Mutating a nanobody against ribosome-binding factor A

The target is bacterial ribosome-binding factor A.

Target sequence: MNFEVIDAMARQRRVYKIAEQIRSTIATRLLRLSDPRINMITVTSVHLSGDLRLAKIYWTATDGKKRIDEIEDGLASATGVLKRAIGSELKMKFVPELRFYYDDTLDLQEETVKLLKKVGVLKE

Starting nanobody, numbered sequentially rather than by an antibody scheme: DVQLQASGGGSVQAGGSLRLSCVASQNVFSDGSPGWYRQVPGSQRERVALIIRRTTDYAGSVEGRFTISRDNAKNSIYLQMNNLKPEDSAVYYCRAVLFKPYWGQGTQVTVSS

Co-folded model of the target and the binder:
């Protein structure tokens, strides 16, 4: 067993654990915000970079596709509060930068199903 | 800091075509929800077209006539506008979100009858 492989696995487990803690912290804090643009969104996943400097946060909401720009503006306004919550809850010296992305998984699935129906592979 | 530069506007007759371009000073279009918006003086800015990672969304008034596209190698997004109508006349703005929203300076589109 190569020492470099074992060390890489340990780092990845740490990154995954921290990412899940970030997801939980953000999800909880969003419920406490009064901003109606963002207090009802769902955080679906967080992908944290290996150097812990960047967290990509995926979200969805009812009618989220129609409200993407409104929700993105709200999240940008709340970034300071969210970063403060992460730093406090996780006791991090160096809080990652946050980037928020709409999770279009369901929308993509719906587009795929429509295409398959057009070509006769699927029935409704 | 991110700078967006929009271009490609101009004057055309109804039924004509224009292609707008937006160039970013860094890679901001690859993972976000970049898009094009338009504004007529005295009105609120309207979303026209949006790339949503792996899908797209268009305003109903432009669907079928406008196409948004992205070229990540050039840090650019585009809006191909076909079959233009006088009601498409507006200042068109590109938008990207990295850590916060960034806006281009706008490019004027004028469609004559």
């Amino acid at each position: 067993m190569n020492f470099e492989v074992i060390d890489a696995m340990a780092r990845q487990r740490r990154v995954y654990k921290i990412a899940e803690q970030i997801r939980s912290t953000i999800a909880t804090r969003l419920l406490r915000l009064s901003d109606p643009r963002i207090n009802m969104i769902t955080v679906t996943s967080v992908h944290l970079s290996g150097d812990l400097r960047l967290a990509k946060i995926y979200w969805t909401a009812t009618d989220g596709k129609k409200r993407i720009d409104e929700i993105e503006d709200g999240l940008a306004s709340a970034t300071g509060v969210l970063k403060r919550a992460i730093g406090s809850e996780l006791k991090m010296k160096f809080v990652p930068e946050l980037r928020f992305y709409y999770d279009d998984t369901l929308d993509l699935q719906e587009e795929t199903v429509k295409l398959l129906k057009k070509v006769g592979v699927l029935k409704e | 800091d991110v700078q967006l530069q929009a271009s490609g506007g101009g004057s055309v007759q109804a039924g004509g075509s224009l292609r707008l371009s937006c160039v970013a000073s860094q890679n901001v279009f690859s993972d976000g929800s970049p898009g094009w918006y338009r504004q007529v003086p005295g009105s609120q800015r309207e979303r026209v077209a949006l790339i949503i990672r792996r899908t797209t969304d268009y305003a109903g008034s432009v669907e079928g006539r406008f196409t948004i596209s992205r070229d990540n190698a050039k840090n650019s997004i585009y809006l191909q506008m076909n079959n233009l109508k006088p009601e498409d006349s507006a200042v068109y703005y590109c938008r990207a979100v990295l850590f916060k929203p960034y806006w281009g300076q706008g490019t004027q589109v004028t469609v004559s009858s």

All structures and binding outcomes here are computer predictions, not measurements.

The first variant pairs S33T in CDR1 with F99N in CDR3, and its predicted affinity is higher than that of the starting design. Threonine keeps the serine's hydrogen bond to the target's E72 and, being one methyl group larger, also reaches I68 on the same helix. The binder's F99 lies against E97 and R99 on a target strand, whereas asparagine only grazes that area. The added nonpolar contact may help, as may removing a hydrophobic ring from charged surroundings, but the effects cannot be separated. This variant becomes the baseline.

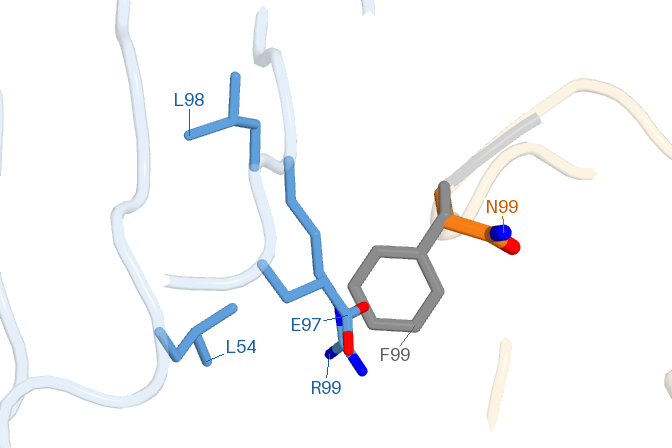
F99N near the target's L54, E97, L98 and R99, with the old side chain in gray, the new one in orange and target residues in blue. Each close-up shows one of several predicted models, with close polar atoms joined by dashes; only those that persist from model to model count as bonds in the text.

R95H, in CDR3, ranks far worse. In the baseline, the arginine rests against the target's D69 and forms salt bridges with E72 and D73, an acidic patch on one helix. With histidine, the nanobody cannot be placed reliably on the target. Histidine is shorter and mostly uncharged at neutral pH, so this patch probably needs arginine's reach and positive charge. R95 stays.

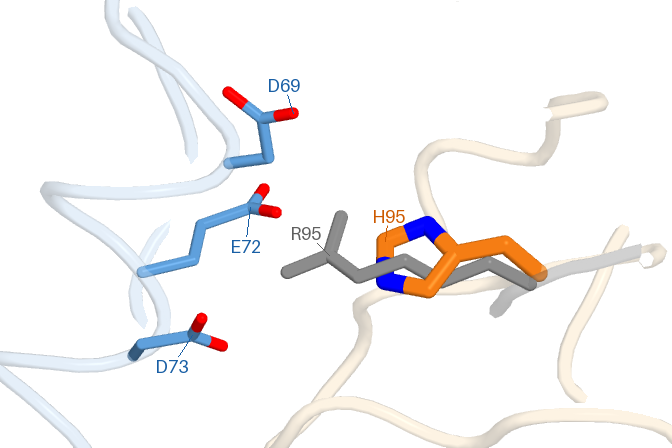
R95H laid onto the baseline pose, beside the target's D69, E72 and D73.

Combining L50I in CDR2 with R95H also gives a much lower predicted affinity. The binder's L50 touches the target's I68, and isoleucine would keep that position hydrophobic, but again no dependable pose emerges. Since R95H does this alone, we learn only that L50I fails to rescue it. Neither is kept.

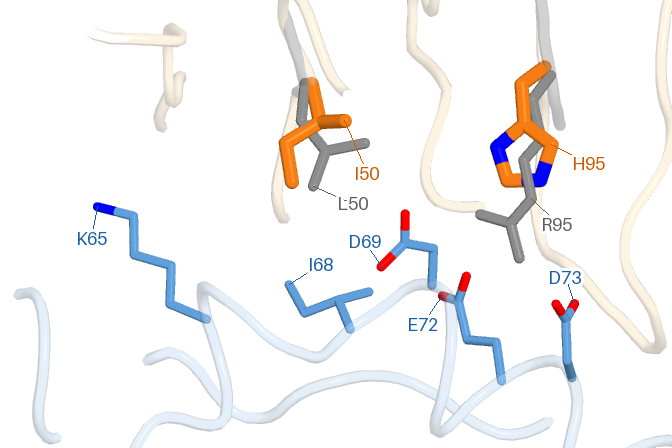
R95H and L50I overlaid on the baseline pose, with the target's K65, I68, D69, E72 and D73.

T33N with L50Y is computed to be unfavorable. Asparagine preserves the hydrogen bond to the target's E72 but gives up threonine's contact with I68. Tyrosine still touches I68, as leucine did, and adds a hydrogen bond to the backbone of the target's K65. That extra bond is not enough, perhaps because the surface around I68 suits compact, less polar groups. The baseline stands.

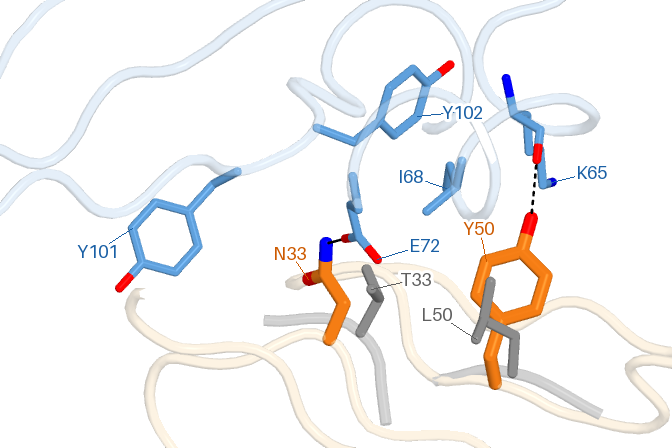
T33N and L50Y among the target's K65, I68, E72, Y101 and Y102.

Two CDR2 mutations, T55F and D57L, leave predicted affinity about the same. Where threonine touches the target's L108, phenylalanine spreads across D104, D107, L108 and E111. Leucine sits against the target's K65 as aspartate did. Nearby, the binder's R53 gains contact with D104, while its R54 loses a hydrogen bond to T105. Covering mostly acidic surface with a nonpolar ring may earn little, or gains and losses may cancel. The pair is not carried forward.

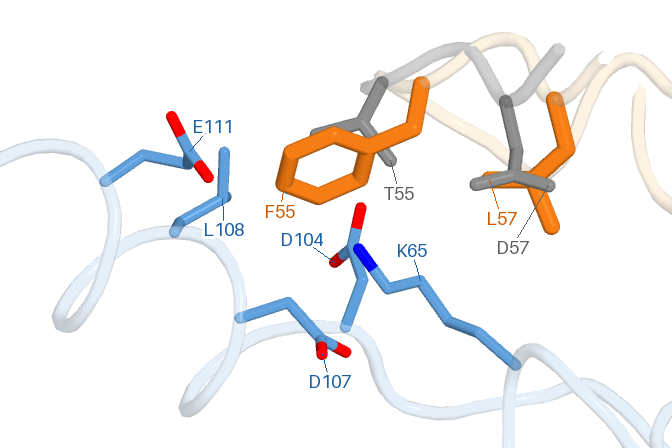
T55F and D57L with the target's K65, D104, D107, L108 and E111.

The variant with R53K and R54Y, also in CDR2, is predicted to bind more tightly. R53 leans on the target's Y58, while lysine merely brushes D104. At binder position 54, tyrosine gives up arginine's salt bridge with the target's D104 and hydrogen bond to T105. It keeps the backbone hydrogen bond to D104 and lies against D104, T105 and L108, where a loop runs into a helix. The binder's T55 also gains a hydrogen bond to K65. A flat ring may fit here better than a flexible charged chain, though either mutation could be responsible. Both enter the baseline.

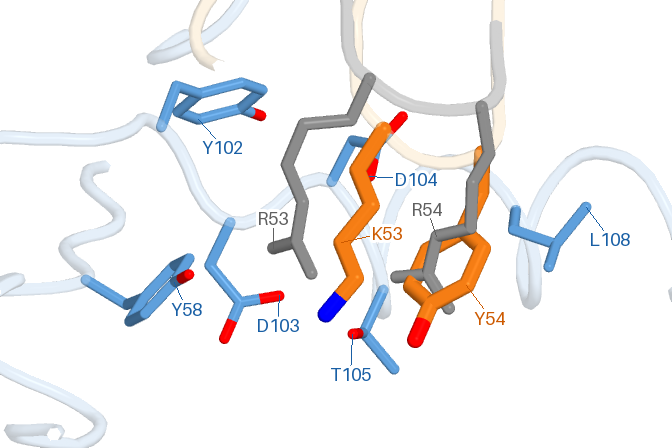
R54Y and R53K beside the target's Y58, Y102, D103, D104, T105 and L108.

P34K, at the edge of CDR1, ranks better. Neither proline nor lysine makes lasting contact with the target, so direct contacts do not explain this. Elsewhere, the backbone of the binder's K53 gains a hydrogen bond to D104 and its P101 meets E72, while framework residue R47 loses its salt bridge with D69. Replacing proline may let the loops settle differently, or the added charge may suit this largely acidic face. K34 joins the baseline.

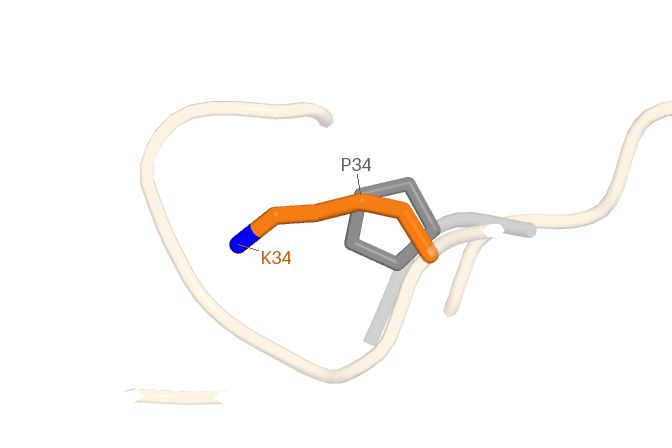
P34K, with no target residue close enough to be drawn.

With G32R in CDR1, predicted affinity is lower. Glycine hardly reaches the target's Y101, whereas arginine lies against it and forms a hydrogen bond. However, this brings a positive charge close to the target's R99, and the binder's D31 loses its salt bridge with K56. Repulsion plausibly outweighs the new contacts, and the loop may also miss glycine's flexibility. G32 stays.

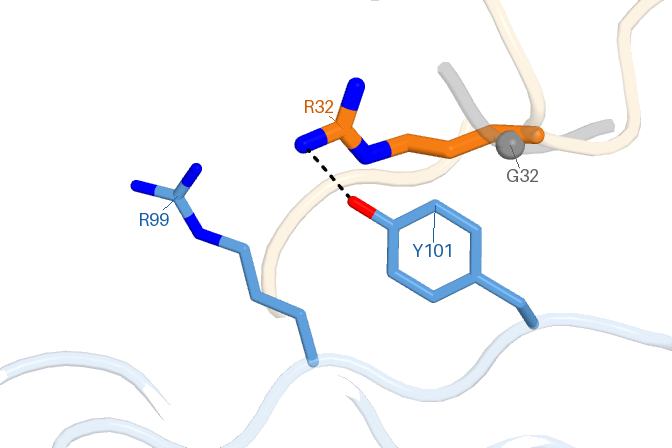
G32R next to the target's R99 and Y101.

Y54G together with T55S is predicted to bind more weakly. Both positions keep their hydrogen bonds to the target's D104, but the tyrosine's contact with D104 and L108 disappears. So do the threonine's hydrogen bond to K65 and its fit against D104, D107, L108 and E111. Other contacts rearrange, with the binder's R47 regaining its salt bridge to D69 and its V97 leaving E72. The hydrogen bonds to D104 seem insufficient without side chains large enough to cover the adjoining helix. The baseline is unchanged.

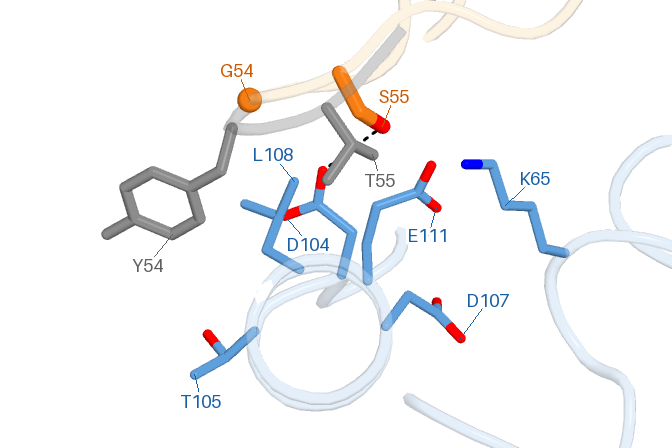
T55S and Y54G with the target's K65, D104, T105, D107, L108 and E111.

The triple mutation Y54I, R95Y and V97A is computed to be highly unfavorable. It yields no trustworthy pose, so we can only consider what is removed: the binder's ring against D104 and L108, its salt bridges to D69 and E72, and its valine against E72. Losing R95 is a likely cause, given R95H, but the other mutations may contribute. All three are dropped.

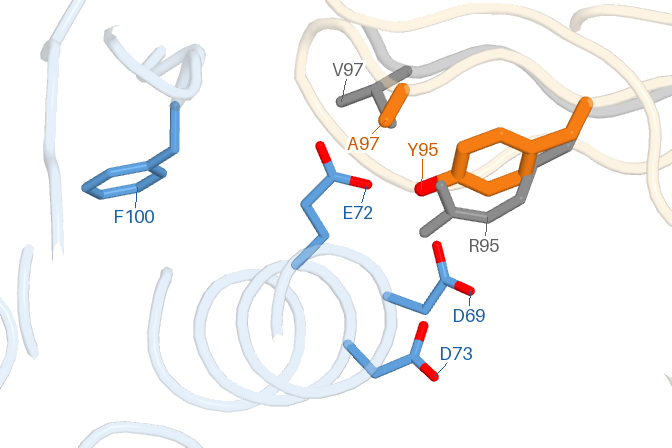
R95Y and V97A laid onto the baseline pose, near the target's D69, E72, D73 and F100.

I52F in CDR2, with L98Y and P101L in CDR3, gives a higher predicted affinity. Phenylalanine keeps isoleucine's contacts with the target's K65, Y102 and D104 and extends to I68, bridging a helix and a strand. Tyrosine lies along the target's R99 as leucine did, and adds a hydrogen bond to it. L101 reaches beyond proline's contact with E72 to the target's D73 and A76. Among other shifts, the binder's D31 trades its salt bridge with K56 for a hydrogen bond to Y58. Each new side chain seems to enlarge an existing contact, though none can be credited alone. All three go into the baseline.

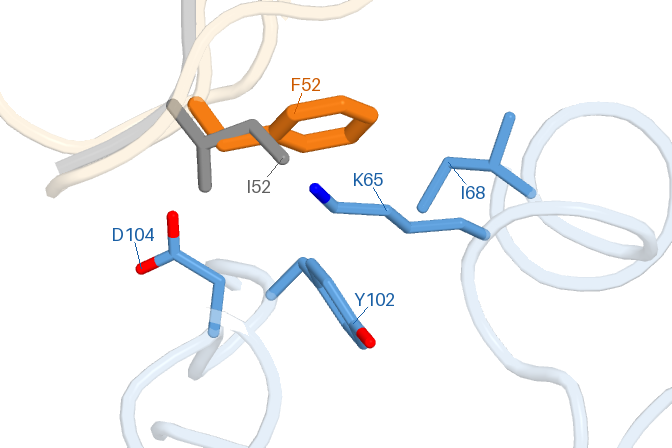
I52F among the target's K65, I68, Y102 and D104.

F52N with L101I ranks far worse. The nanobody adopts a different pose, in which N52 hydrogen bonds to the target's E72 and the backbone of F100. The binder's I101 leaves the E72, D73 and A76 patch for K65, D107 and E111. These new contacts reflect the relocation of the whole binder. A small polar residue probably cannot replace the ring between I68 and Y102, although isoleucine's different branching may matter too. Neither mutation is kept.

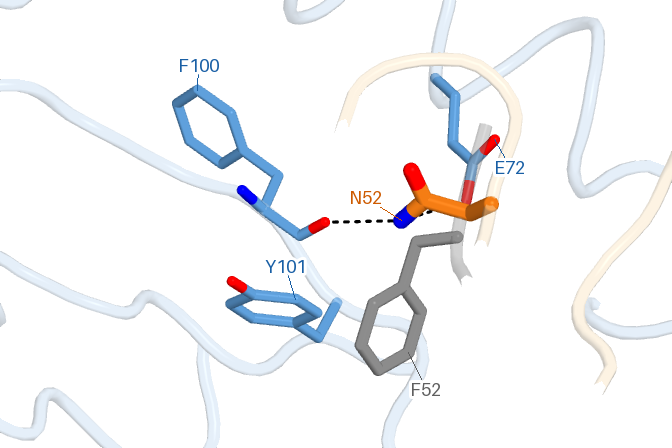
F52N with the old binder laid onto the new pose, near the target's E72, F100 and Y101.

Predicted affinity is also far lower for L50I, F52D and V97E, which leave the nanobody without a reliable placement. The binder's L50 now makes only slight contact with I68, so the other two are likelier causes. In the baseline pose, aspartate would bring a negative charge into the partly hydrophobic site beside the target's D104, and glutamate would face the like-charged E72. The baseline is retained.

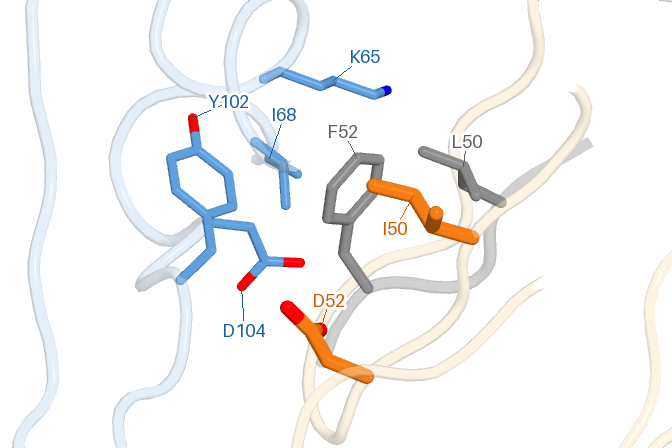
F52D and L50I with the target's K65, I68, Y102 and D104.

The variant carrying D31W and F52Q is predicted to bind much more weakly. Tryptophan touches the target's K56 and Y101 but loses aspartate's hydrogen bond and contact with Y58. Glutamine still meets Y102 and D104, yet no longer reaches K65 or I68. The binder's R47 loses contacts with K66 and D69, and its D57 loses a salt bridge with K65, suggesting a looser hold on that helix. This again fits a need for a hydrophobic residue at position 52, though D31W may share the blame. Both are discarded.

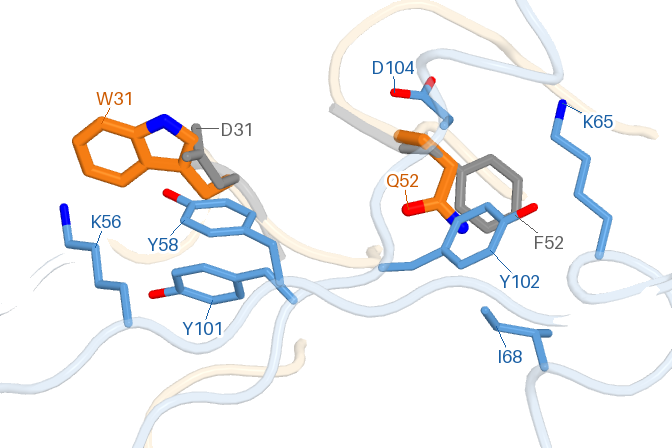
F52Q and D31W among the target's K56, Y58, K65, I68, Y101, Y102 and D104.

D31L with L101F is computed to be strongly unfavorable. The pose shifts, taking binder residue 31 from the target's Y58 and Y101 to D69, and binder residue 101 from E72, D73 and A76 to K65 and D107. The binder's R47 loses its salt bridge with D69. Leucine cannot make aspartate's hydrogen bond and phenylalanine may be too bulky for the helix surface, so either could unsettle the pose. The baseline holds.

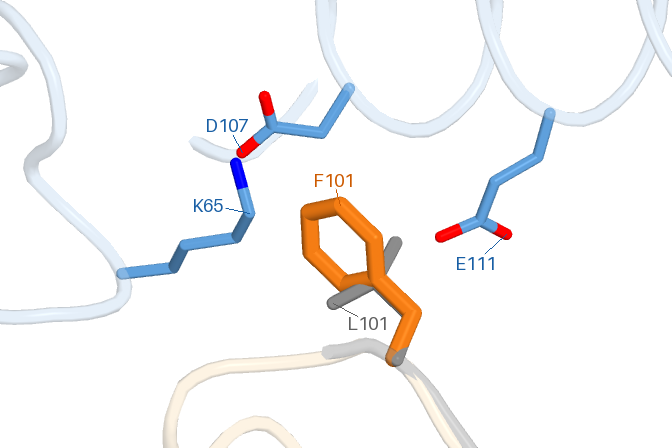
L101F with the old binder laid onto the new pose, beside the target's K65, D107 and E111.

T33I with Y54E ranks far worse, and no credible pose is found. Isoleucine lacks the hydroxyl that threonine offers the target's E72. Glutamate replaces the ring lying against D104 and L108, and would likely repel D104. Either change could be costly, and neither is adopted.

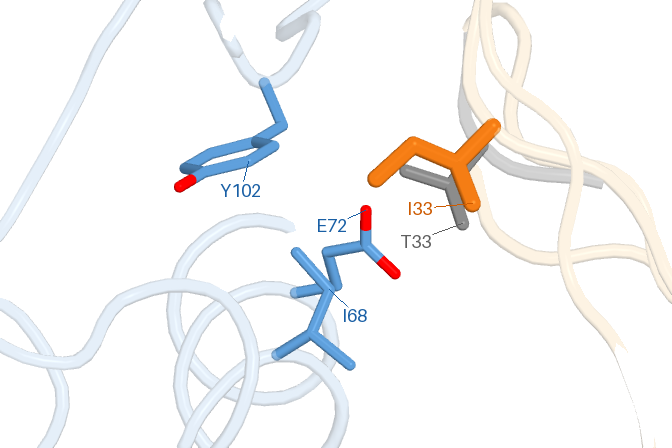
T33I overlaid on the baseline pose, near the target's I68, E72 and Y102.

The best design overall is therefore the baseline carrying S33T, P34K, I52F, R53K, R54Y, L98Y, F99N and P101L. Its predicted affinity is far higher than that of the starting nanobody, and its interface is modelled with confidence.

Final sequence: DVQLQASGGGSVQAGGSLRLSCVASQNVFSDGTKGWYRQVPGSQRERVALIFKYTTDYAGSVEGRFTISRDNAKNSIYLQMNNLKPEDSAVYYCRAVYNKLYWGQGTQVTVSS

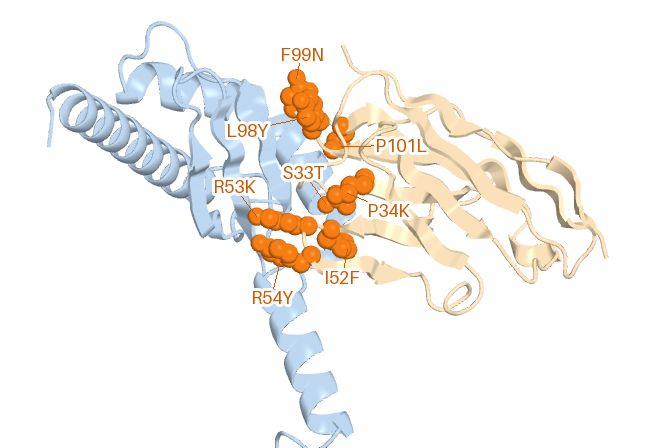
The whole final complex, with the target in pale blue, the binder in pale orange and side chains that differ from the start as orange spheres.

Along the target's acidic helix at D69, E72 and D73, the predictions favor positive charge and hydrogen bond donors. The clearest case is the binder's R95, supported by T33 at E72 and by framework residues Y37 and R47 at D69, with V97 and L101 covering the helix surface. Between the target's I68 and Y102, they favor a hydrophobic residue at binder position 52, phenylalanine in the best design. At the target's D104 and L108, they favor hydrogen bonds backed by side chains with some bulk, as in the binder's Y54 and T55. Along the target's strands, the favored design offers hydrogen bonding groups: D31 to Y58, Y98 to R99 and N99 to E97. It also keeps K34, whose predicted benefit appears indirect.

The predictions disfavor replacing the binder's R95, making position 52 polar, shrinking positions 54 and 55 together, and swapping D31 for a large hydrophobic residue. They also argue against positive charge near the target's R99 and negative charge near E72 or D104. Of these warnings, only those about R95 and the charge near R99 rest on single mutations, and the others are inferred from combinations.